# Substitutions in a nanobody directed at a DUF2750 protein

The target is a bacterial DUF2750 domain-containing protein. The modelled site centres on a helical stretch of acidic and hydrophobic residues, with neighbouring strands and loops completing the surface. All structures and binding effects here are computed predictions, and experiments might show something different.

Target sequence: MKVLPLRHYLLRENKMSKLTADIEANLALFIQETQESQLVWGLRNEEGWLSCESTEFEESEVMPFWSSKEDAQIHNVEEWADFEVVEIPLDVFVEDWLITLDEDGVLVGTNWNANLEGKELEPSQLAKLYL

Starting nanobody: QVQLQESGGGLVQPGGSLRLSCAASGFTFDDYYMYWVRQAPEKGLEWVSTINRGRDRTYYKDSVKGRFTVSRDNAKNTLYLQMNSLKPEDAAQYYCARLNFKFYLIWYRGQGTQVTVSS

A model of the two together, with the target as the first chain:
């Protein structure tokens, strides 16, 4: 009798995430939930905030964010296990983070699902969705 | 180059007060949100407080609301943190900071100033 890998059990826990393959719906959820909670969630460790290479744009970095703690927490596993989930006030996110990310040439990711699929936006494009 | 220098830390008893200062240079201080972050022994960096460019909006971690007050003097390029009713859990190295998303850095920050609350 073979013992099932621990990874199989962890996948069953991740099916509680609200995020889907519908990237536009996940973006809409991002706007809705952040306006309701007034919080944005990111991943950071002692060295910095999580960033990835863009899959859509050459030579671009993308910093992903989530609209709920639970949906961010599906990602602090495996190679990202040393990252912790951190809350950011929505007003600070829009008024300083998005502006600074734009100045620093970093794209934003919104509600990436368990397969790391999700919308990539210019910070100014995301900021306009809150107007 | 961005330079930030914190001062005003020290040893206080529980319930005591301290005022931290941060001298900023090498950038246009008035154009940036400024932050206080802290690091306790065996802990990661923890956000404490934020103040916007116009000084009319301030933000606080829930555990310090009502006890800490952030302010800035843009004419003097100086950031302040007034800390009242200090608790043992407030003991940490305190840094003033500005957001930084380049080169894997979290913050432009100084070397910090130590706050110790007697047990």
């Amino acid at each position: 009798m073979k013992v099932l890998p621990l990874r199989h059990y962890l996948l069953r826990e991740n099916k509680m995430s609200k995020l889907t393959a519908d990237i536009e719906a996940n973006l809409a959820l991002f706007i809705q939930e952040t306006q309701e909670s007034q919080l944005v969630w990111g991943l950071r460790n002692e060295e910095g905030w999580l960033s990835c290479e863009s899959t859509e744009f050459e030579e671009s970095e993308v910093m992903p964010f989530w609209s709920s703690k639970e949906d961010a927490q599906i990602h602090n596993v495996e190679e990202w296990a040393d990252f912790e989930v951190v809350e950011i006030p929505l007003d600070v996110f829009v008024e300083d983070w998005l502006i600074t990310l734009d100045e620093d040439g970093v794209l934003v990711g919104t509600n990436w699902n368990a397969n790391l699929e999700g919308k990539e936006l210019e910070p100014s494009q995301l900021a306009k969705l809150y107007l | 180059q961005v330079q930030l220098q914190e001062s005003g830390g020290g040893l206080v008893q529980p319930g005591g007060s301290l005022r931290l200062s941060c001298a900023a240079s090498g950038f246009t201080f008035d154009d940036y949100y400024m932050y206080w972050v802290r690091q306790a022994p065996e802990k990661g960096l923890e956000w404490v407080s934020t103040i916007n460019r116009g000084r009319d909006r301030t933000y606080y971690k829930d555990s310090v609301k009502g006890r800490f007050t952030v302010s800035r003097d843009n004419a003097k390029n100086t950031l302040y943190l007034q800390m009242n009713s200090l608790k043992p859990e407030d003991a940490a190295q305190y840094y003033c900071a500005r957001l930084n998303f380049k080169f894997y850095l979290i913050w432009y920050r100084g070397q910090g100033t130590q706050v110790t609350v007697s047990s």

Numbering is sequential along each chain and follows no antibody scheme. Every substitution is in the nanobody, and each trial is compared with the working design, the best variant up to that point.

## The starting contacts

Trial 1 combines Tyr35Asn in CDR1 with Phe101Arg in CDR3 and is predicted to weaken binding greatly. Tyr35 originally rests on target Val92 and hydrogen bonds to Asp96. Phe101 sits among target Trp49, Met63, Trp97, Thr100, Leu101 and Asp104, its backbone hydrogen bonded to Asp104. Arginine probably suits this largely hydrophobic pocket poorly, but the variant cannot be placed reliably, and either substitution could be responsible.

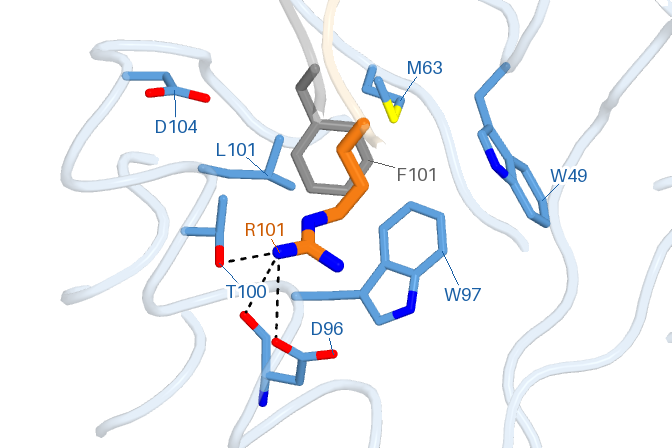
Phe101Arg near target Trp49, Met63, Trp97 and Leu101, with the old side chain gray, the new one orange and target residues blue. In every panel, a dashed line is a polar contact in that particular model; the text follows the consensus of the predictions, so the two can differ.

In trial 2, Phe101Leu alone is predicted to weaken binding sharply. No dependable model of the complex emerges. Because leucine is also nonpolar, the result suggests that the pocket needs the size or flat face of the aromatic ring.

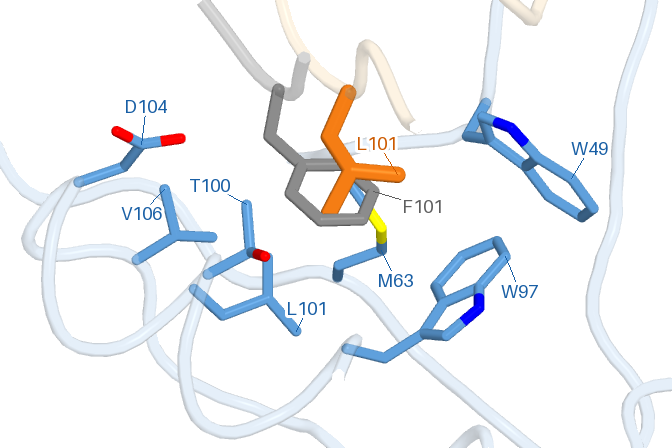
Phe101Leu among target Trp49, Met63, Trp97, Leu101 and Val106.

Tyr35Lys and Ile106Leu, paired in trial 3, are predicted to weaken binding severely. Lysine could in principle pair with target Asp96, but it lacks the ring that covers Val92. In CDR3, leucine reshapes a side chain lying against target Arg44, Gly48 and Trp49. The variant's position is uncertain, so its contacts cannot explain the loss.

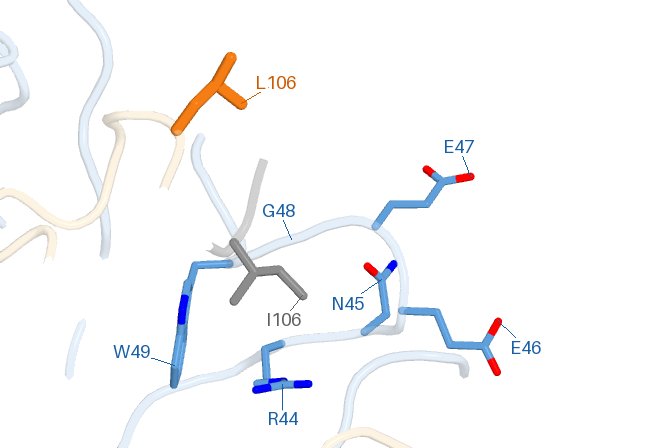
Ile106Leu, laid onto the earlier design's pose, beside target Arg44 through Trp49.

Trial 4 joins Tyr59Leu to Ile106Leu, and the pair is predicted to weaken binding. Tyr59, in CDR2, lies against target Asp91 and Val92, which the shorter leucine may reach less well. Again the binding geometry is unresolved, and the effect of Ile106Leu cannot be separated from its partner's.

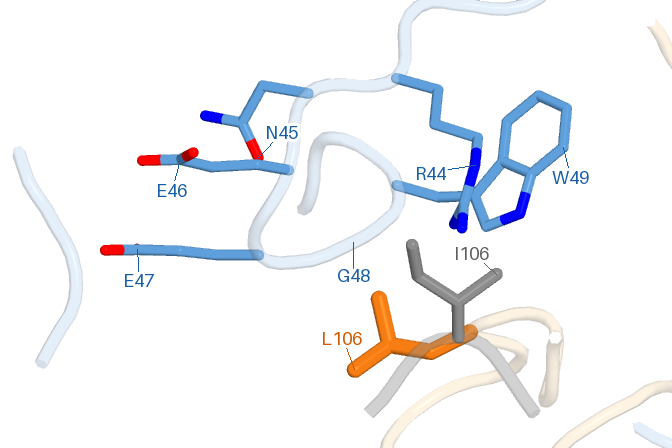
Ile106Leu beside target Arg44, Glu47, Gly48 and Trp49.

## CDR1 and the helical stretch

Tyr33Val, in trial 5, is predicted to weaken binding greatly. Tyr33 lies across target Glu95 and Asp96 and hydrogen bonds to Glu95. Valine has neither the reach nor the hydroxyl group, a plausible cause, although the variant yields no trustworthy structure to check. The starting nanobody remains the working design.

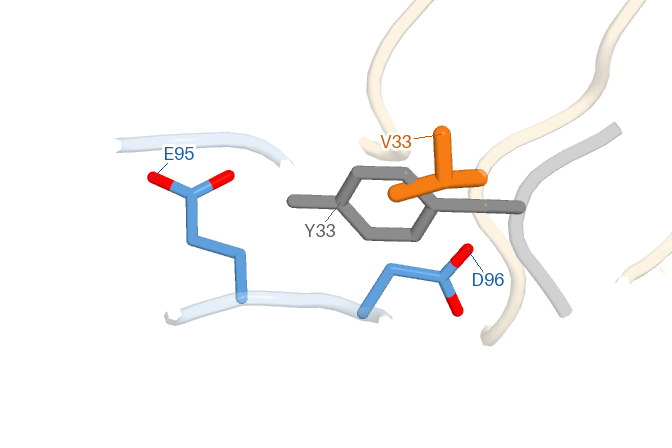
Tyr33Val opposite target Glu95 and Asp96.

Trial 6 introduces Tyr32Arg, which is predicted to strengthen binding greatly. The tyrosine only grazes target Glu103, whereas arginine forms a salt bridge with it and a hydrogen bond to Thr100. A long, positively charged side chain appears well matched to this acidic end of the helical stretch. The substitution is carried forward.

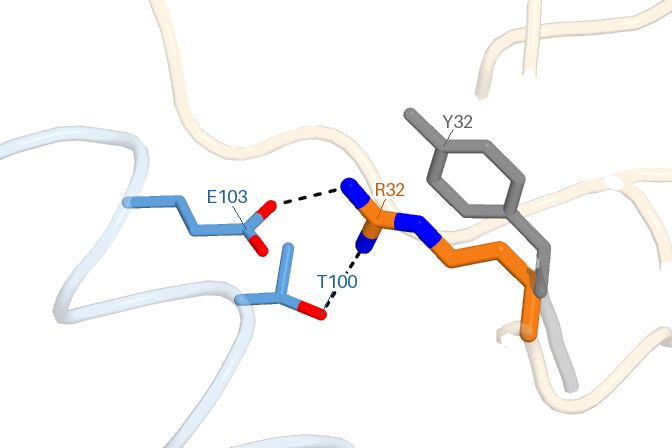
Tyr32Arg beside target Thr100 and Glu103.

## CDR3 at the target loop, and the CDR2 flank

In trial 7, Tyr104Pro and Leu105Asn together are predicted to strengthen binding. Neither original CDR3 residue keeps a stable contact with the target, and nor does Pro104, but Asn105 hydrogen bonds to the backbone of target Trp49. The gain may come from that bond, from proline stiffening CDR3, or from both. Both substitutions enter the working design.

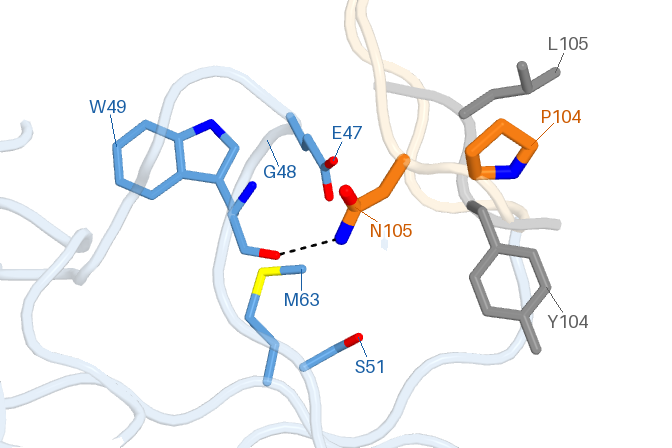
Tyr104Pro and Leu105Asn near target Glu47, Gly48, Trp49, Ser51 and Met63.

Arg55Gly with Ile106Gly, in trial 8, is predicted to strengthen binding. Position 55, in CDR2, has no persistent contact before or after. Ile106 by now only brushes target Glu47, and Gly106 lightly meets Trp49. The larger changes occur elsewhere: Pro104 forms a backbone-to-backbone hydrogen bond with target Trp49, Asn105 trades its bond to Trp49 for a backbone hydrogen bond to target Arg44, and nanobody Thr50 settles against target Val92. Glycine may let CDR3 fit the target loop more closely, though neither substitution is tested alone. Both are kept.

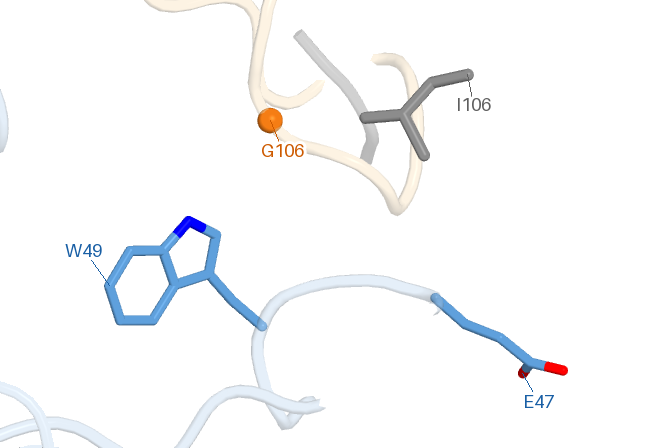
Ile106Gly near target Glu47 and Trp49.

Trial 9 tests Tyr59Gln with Pro104Ser and is predicted to weaken binding. In the working design, Tyr59 covers target Pro89 and Val92 and hydrogen bonds to Asp91; glutamine retains only the Pro89 contact. Ser104 loses the backbone bond to target Trp49 and merely skims Glu47, while nanobody Thr50 leaves target Val92. Reduced aromatic packing and a looser CDR3 could each contribute.

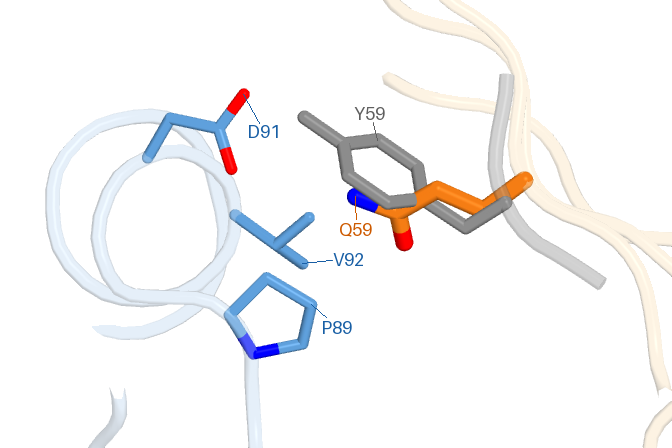
Tyr59Gln facing target Pro89, Asp91 and Val92.

## The helical face and its margins

Together, Tyr33Asn and Leu99Val are predicted to weaken binding sharply in trial 10. Asn33 contacts target Asp96, including through a backbone hydrogen bond, but gives up the tyrosine's hold on Val92 and Glu95. In CDR3, Val99 keeps target Trp97 and Thr100 yet no longer reaches Asp96. Among other shifts, Phe101 loses its packing against target Asp104, and Pro104 its bond to target Trp49. New contacts from Tyr35 to target Trp97 and from Phe101 to target Trp49 apparently cannot offset the shortened side chains.

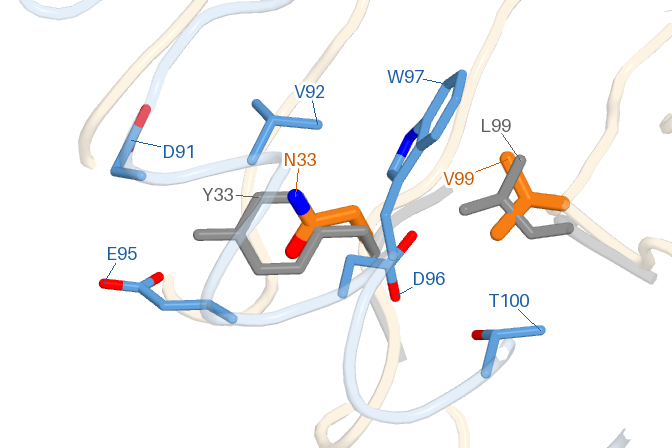
Tyr33Asn and Leu99Val against target Val92, Glu95, Asp96, Trp97 and Thr100.

Trial 11, Asp30Ser in CDR1 with Asn52Ser in CDR2, is predicted to leave binding essentially unchanged. Neither position engages the target consistently with either side chain, which fits the neutral result. The pair is not adopted.

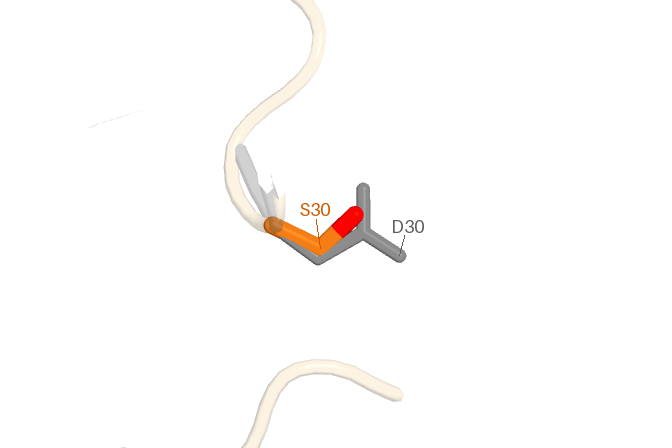
Asp30Ser, with no target residue close enough to be drawn.

In trial 12, Arg32Leu and Asn100Glu are predicted to weaken binding greatly. Leucine abolishes the salt bridge to target Glu103 and makes no lasting contact in its place. Nanobody Asn100, in CDR3, has only glancing contact with target Thr100 and Asp104, and glutamate brings a negative charge close to Asp104. Phe101 also shifts its packing from target Asp104 to Trp49, and Pro104 loses its backbone bond. Lost attraction and added repulsion are both plausible causes.

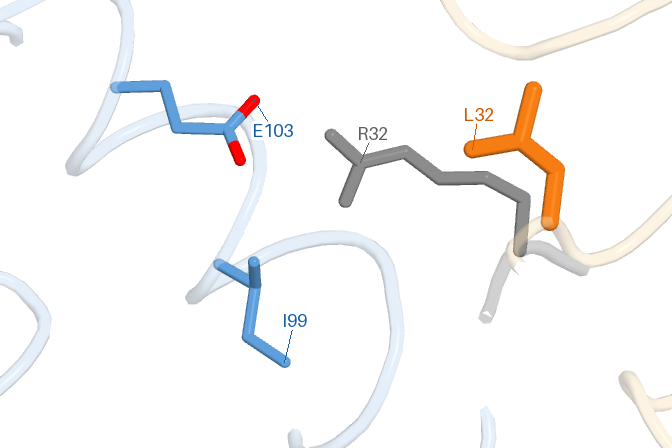
Arg32Leu near target Ile99 and Glu103.

Tested alone in trial 13, Tyr33Asn is predicted to weaken binding. Asparagine still touches target Asp96 but loses the packing against Val92 and Glu95 and the hydrogen bond to Glu95. The bond from Pro104 to target Trp49 also disappears. Since valine fares poorly too, this position seems to need tyrosine's reach. The milder loss than in trial 10 suggests that Leu99Val adds a cost there.

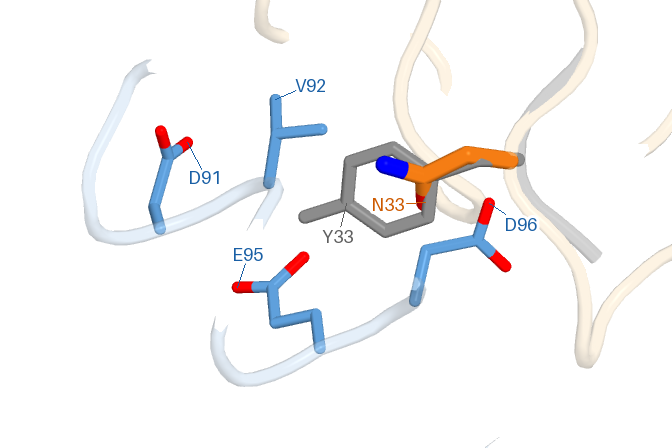
Tyr33Asn beside target Asp91, Val92, Glu95 and Asp96.

Phe101Asn, in trial 14, is predicted to weaken binding severely. Asparagine stays against target Met63, Leu101 and Asp104 but loses Trp97, Thr100 and the backbone hydrogen bond to Asp104. Nanobody Thr50, Pro104 and Asn105 also lose contacts. A small polar amide probably leaves the pocket underfilled, in keeping with the aromatic preference inferred from leucine.

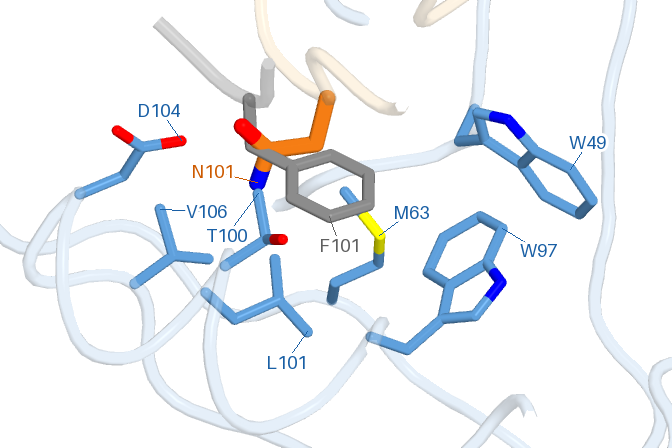
Phe101Asn among target Met63, Trp97, Thr100, Leu101 and Asp104.

Trial 15 places Arg53Pro in CDR2 and is predicted to have little effect on binding. Proline forfeits the arginine's hydrogen bond to the backbone of target Glu95, and the contacts from Thr50 to target Val92 and from Pro104 to target Trp49 vanish as well. These losses do not explain the neutral outcome, and they caution against treating those contacts as essential. The working design keeps Arg53.

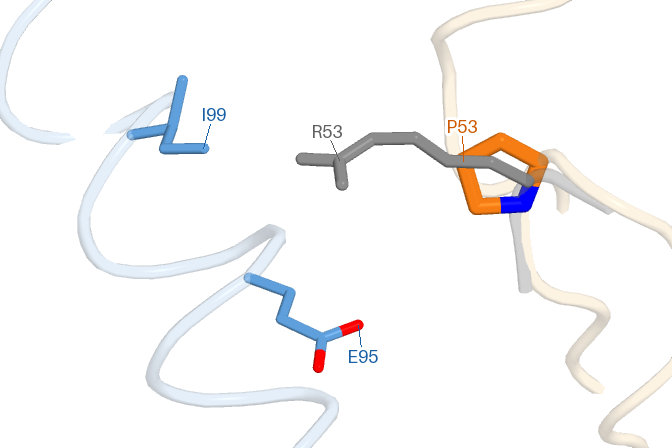
Arg53Pro near target Glu95 and Ile99.

## The interface as a whole

The highest-ranked variant is that of trial 8, carrying Tyr32Arg, Arg55Gly, Tyr104Pro, Leu105Asn and Ile106Gly. It is predicted to bind far more strongly than the starting nanobody, and its interface is modelled with confidence.

Final nanobody: QVQLQESGGGLVQPGGSLRLSCAASGFTFDDRYMYWVRQAPEKGLEWVSTINRGGDRTYYKDSVKGRFTVSRDNAKNTLYLQMNSLKPEDAAQYYCARLNFKFPNGWYRGQGTQVTVSS

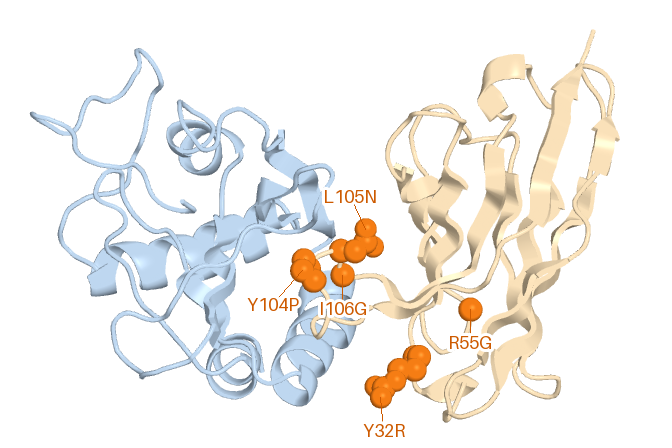
The whole final complex, with the target pale blue, the nanobody pale orange and side chains that differ from the start as orange spheres.

The predictions favor a nanobody that combines aromatic packing with polar partners for the target's acidic residues. The clearest preferences are phenylalanine at 101, in the pocket around target Met63, Trp97 and Leu101; tyrosine at 33, across target Val92, Glu95 and Asp96; and arginine at 32, opposite target Glu103. Paired substitutions give less direct support for tyrosines at 35 and 59, which hydrogen bond to target Asp96 and Asp91 respectively, and for leucine at 99. They likewise favor proline, asparagine and glycine at 104 to 106, a segment whose backbone bonds to target Arg44, Glu47 and Trp49. Nanobody positions 30, 52 and 53 appear tolerant of the substitutions tried. The predictions argue against shrinking the aromatic side chains at 33 and 101, putting polar groups in the hydrophobic pocket and, more tentatively, placing negative charge beside target Asp104.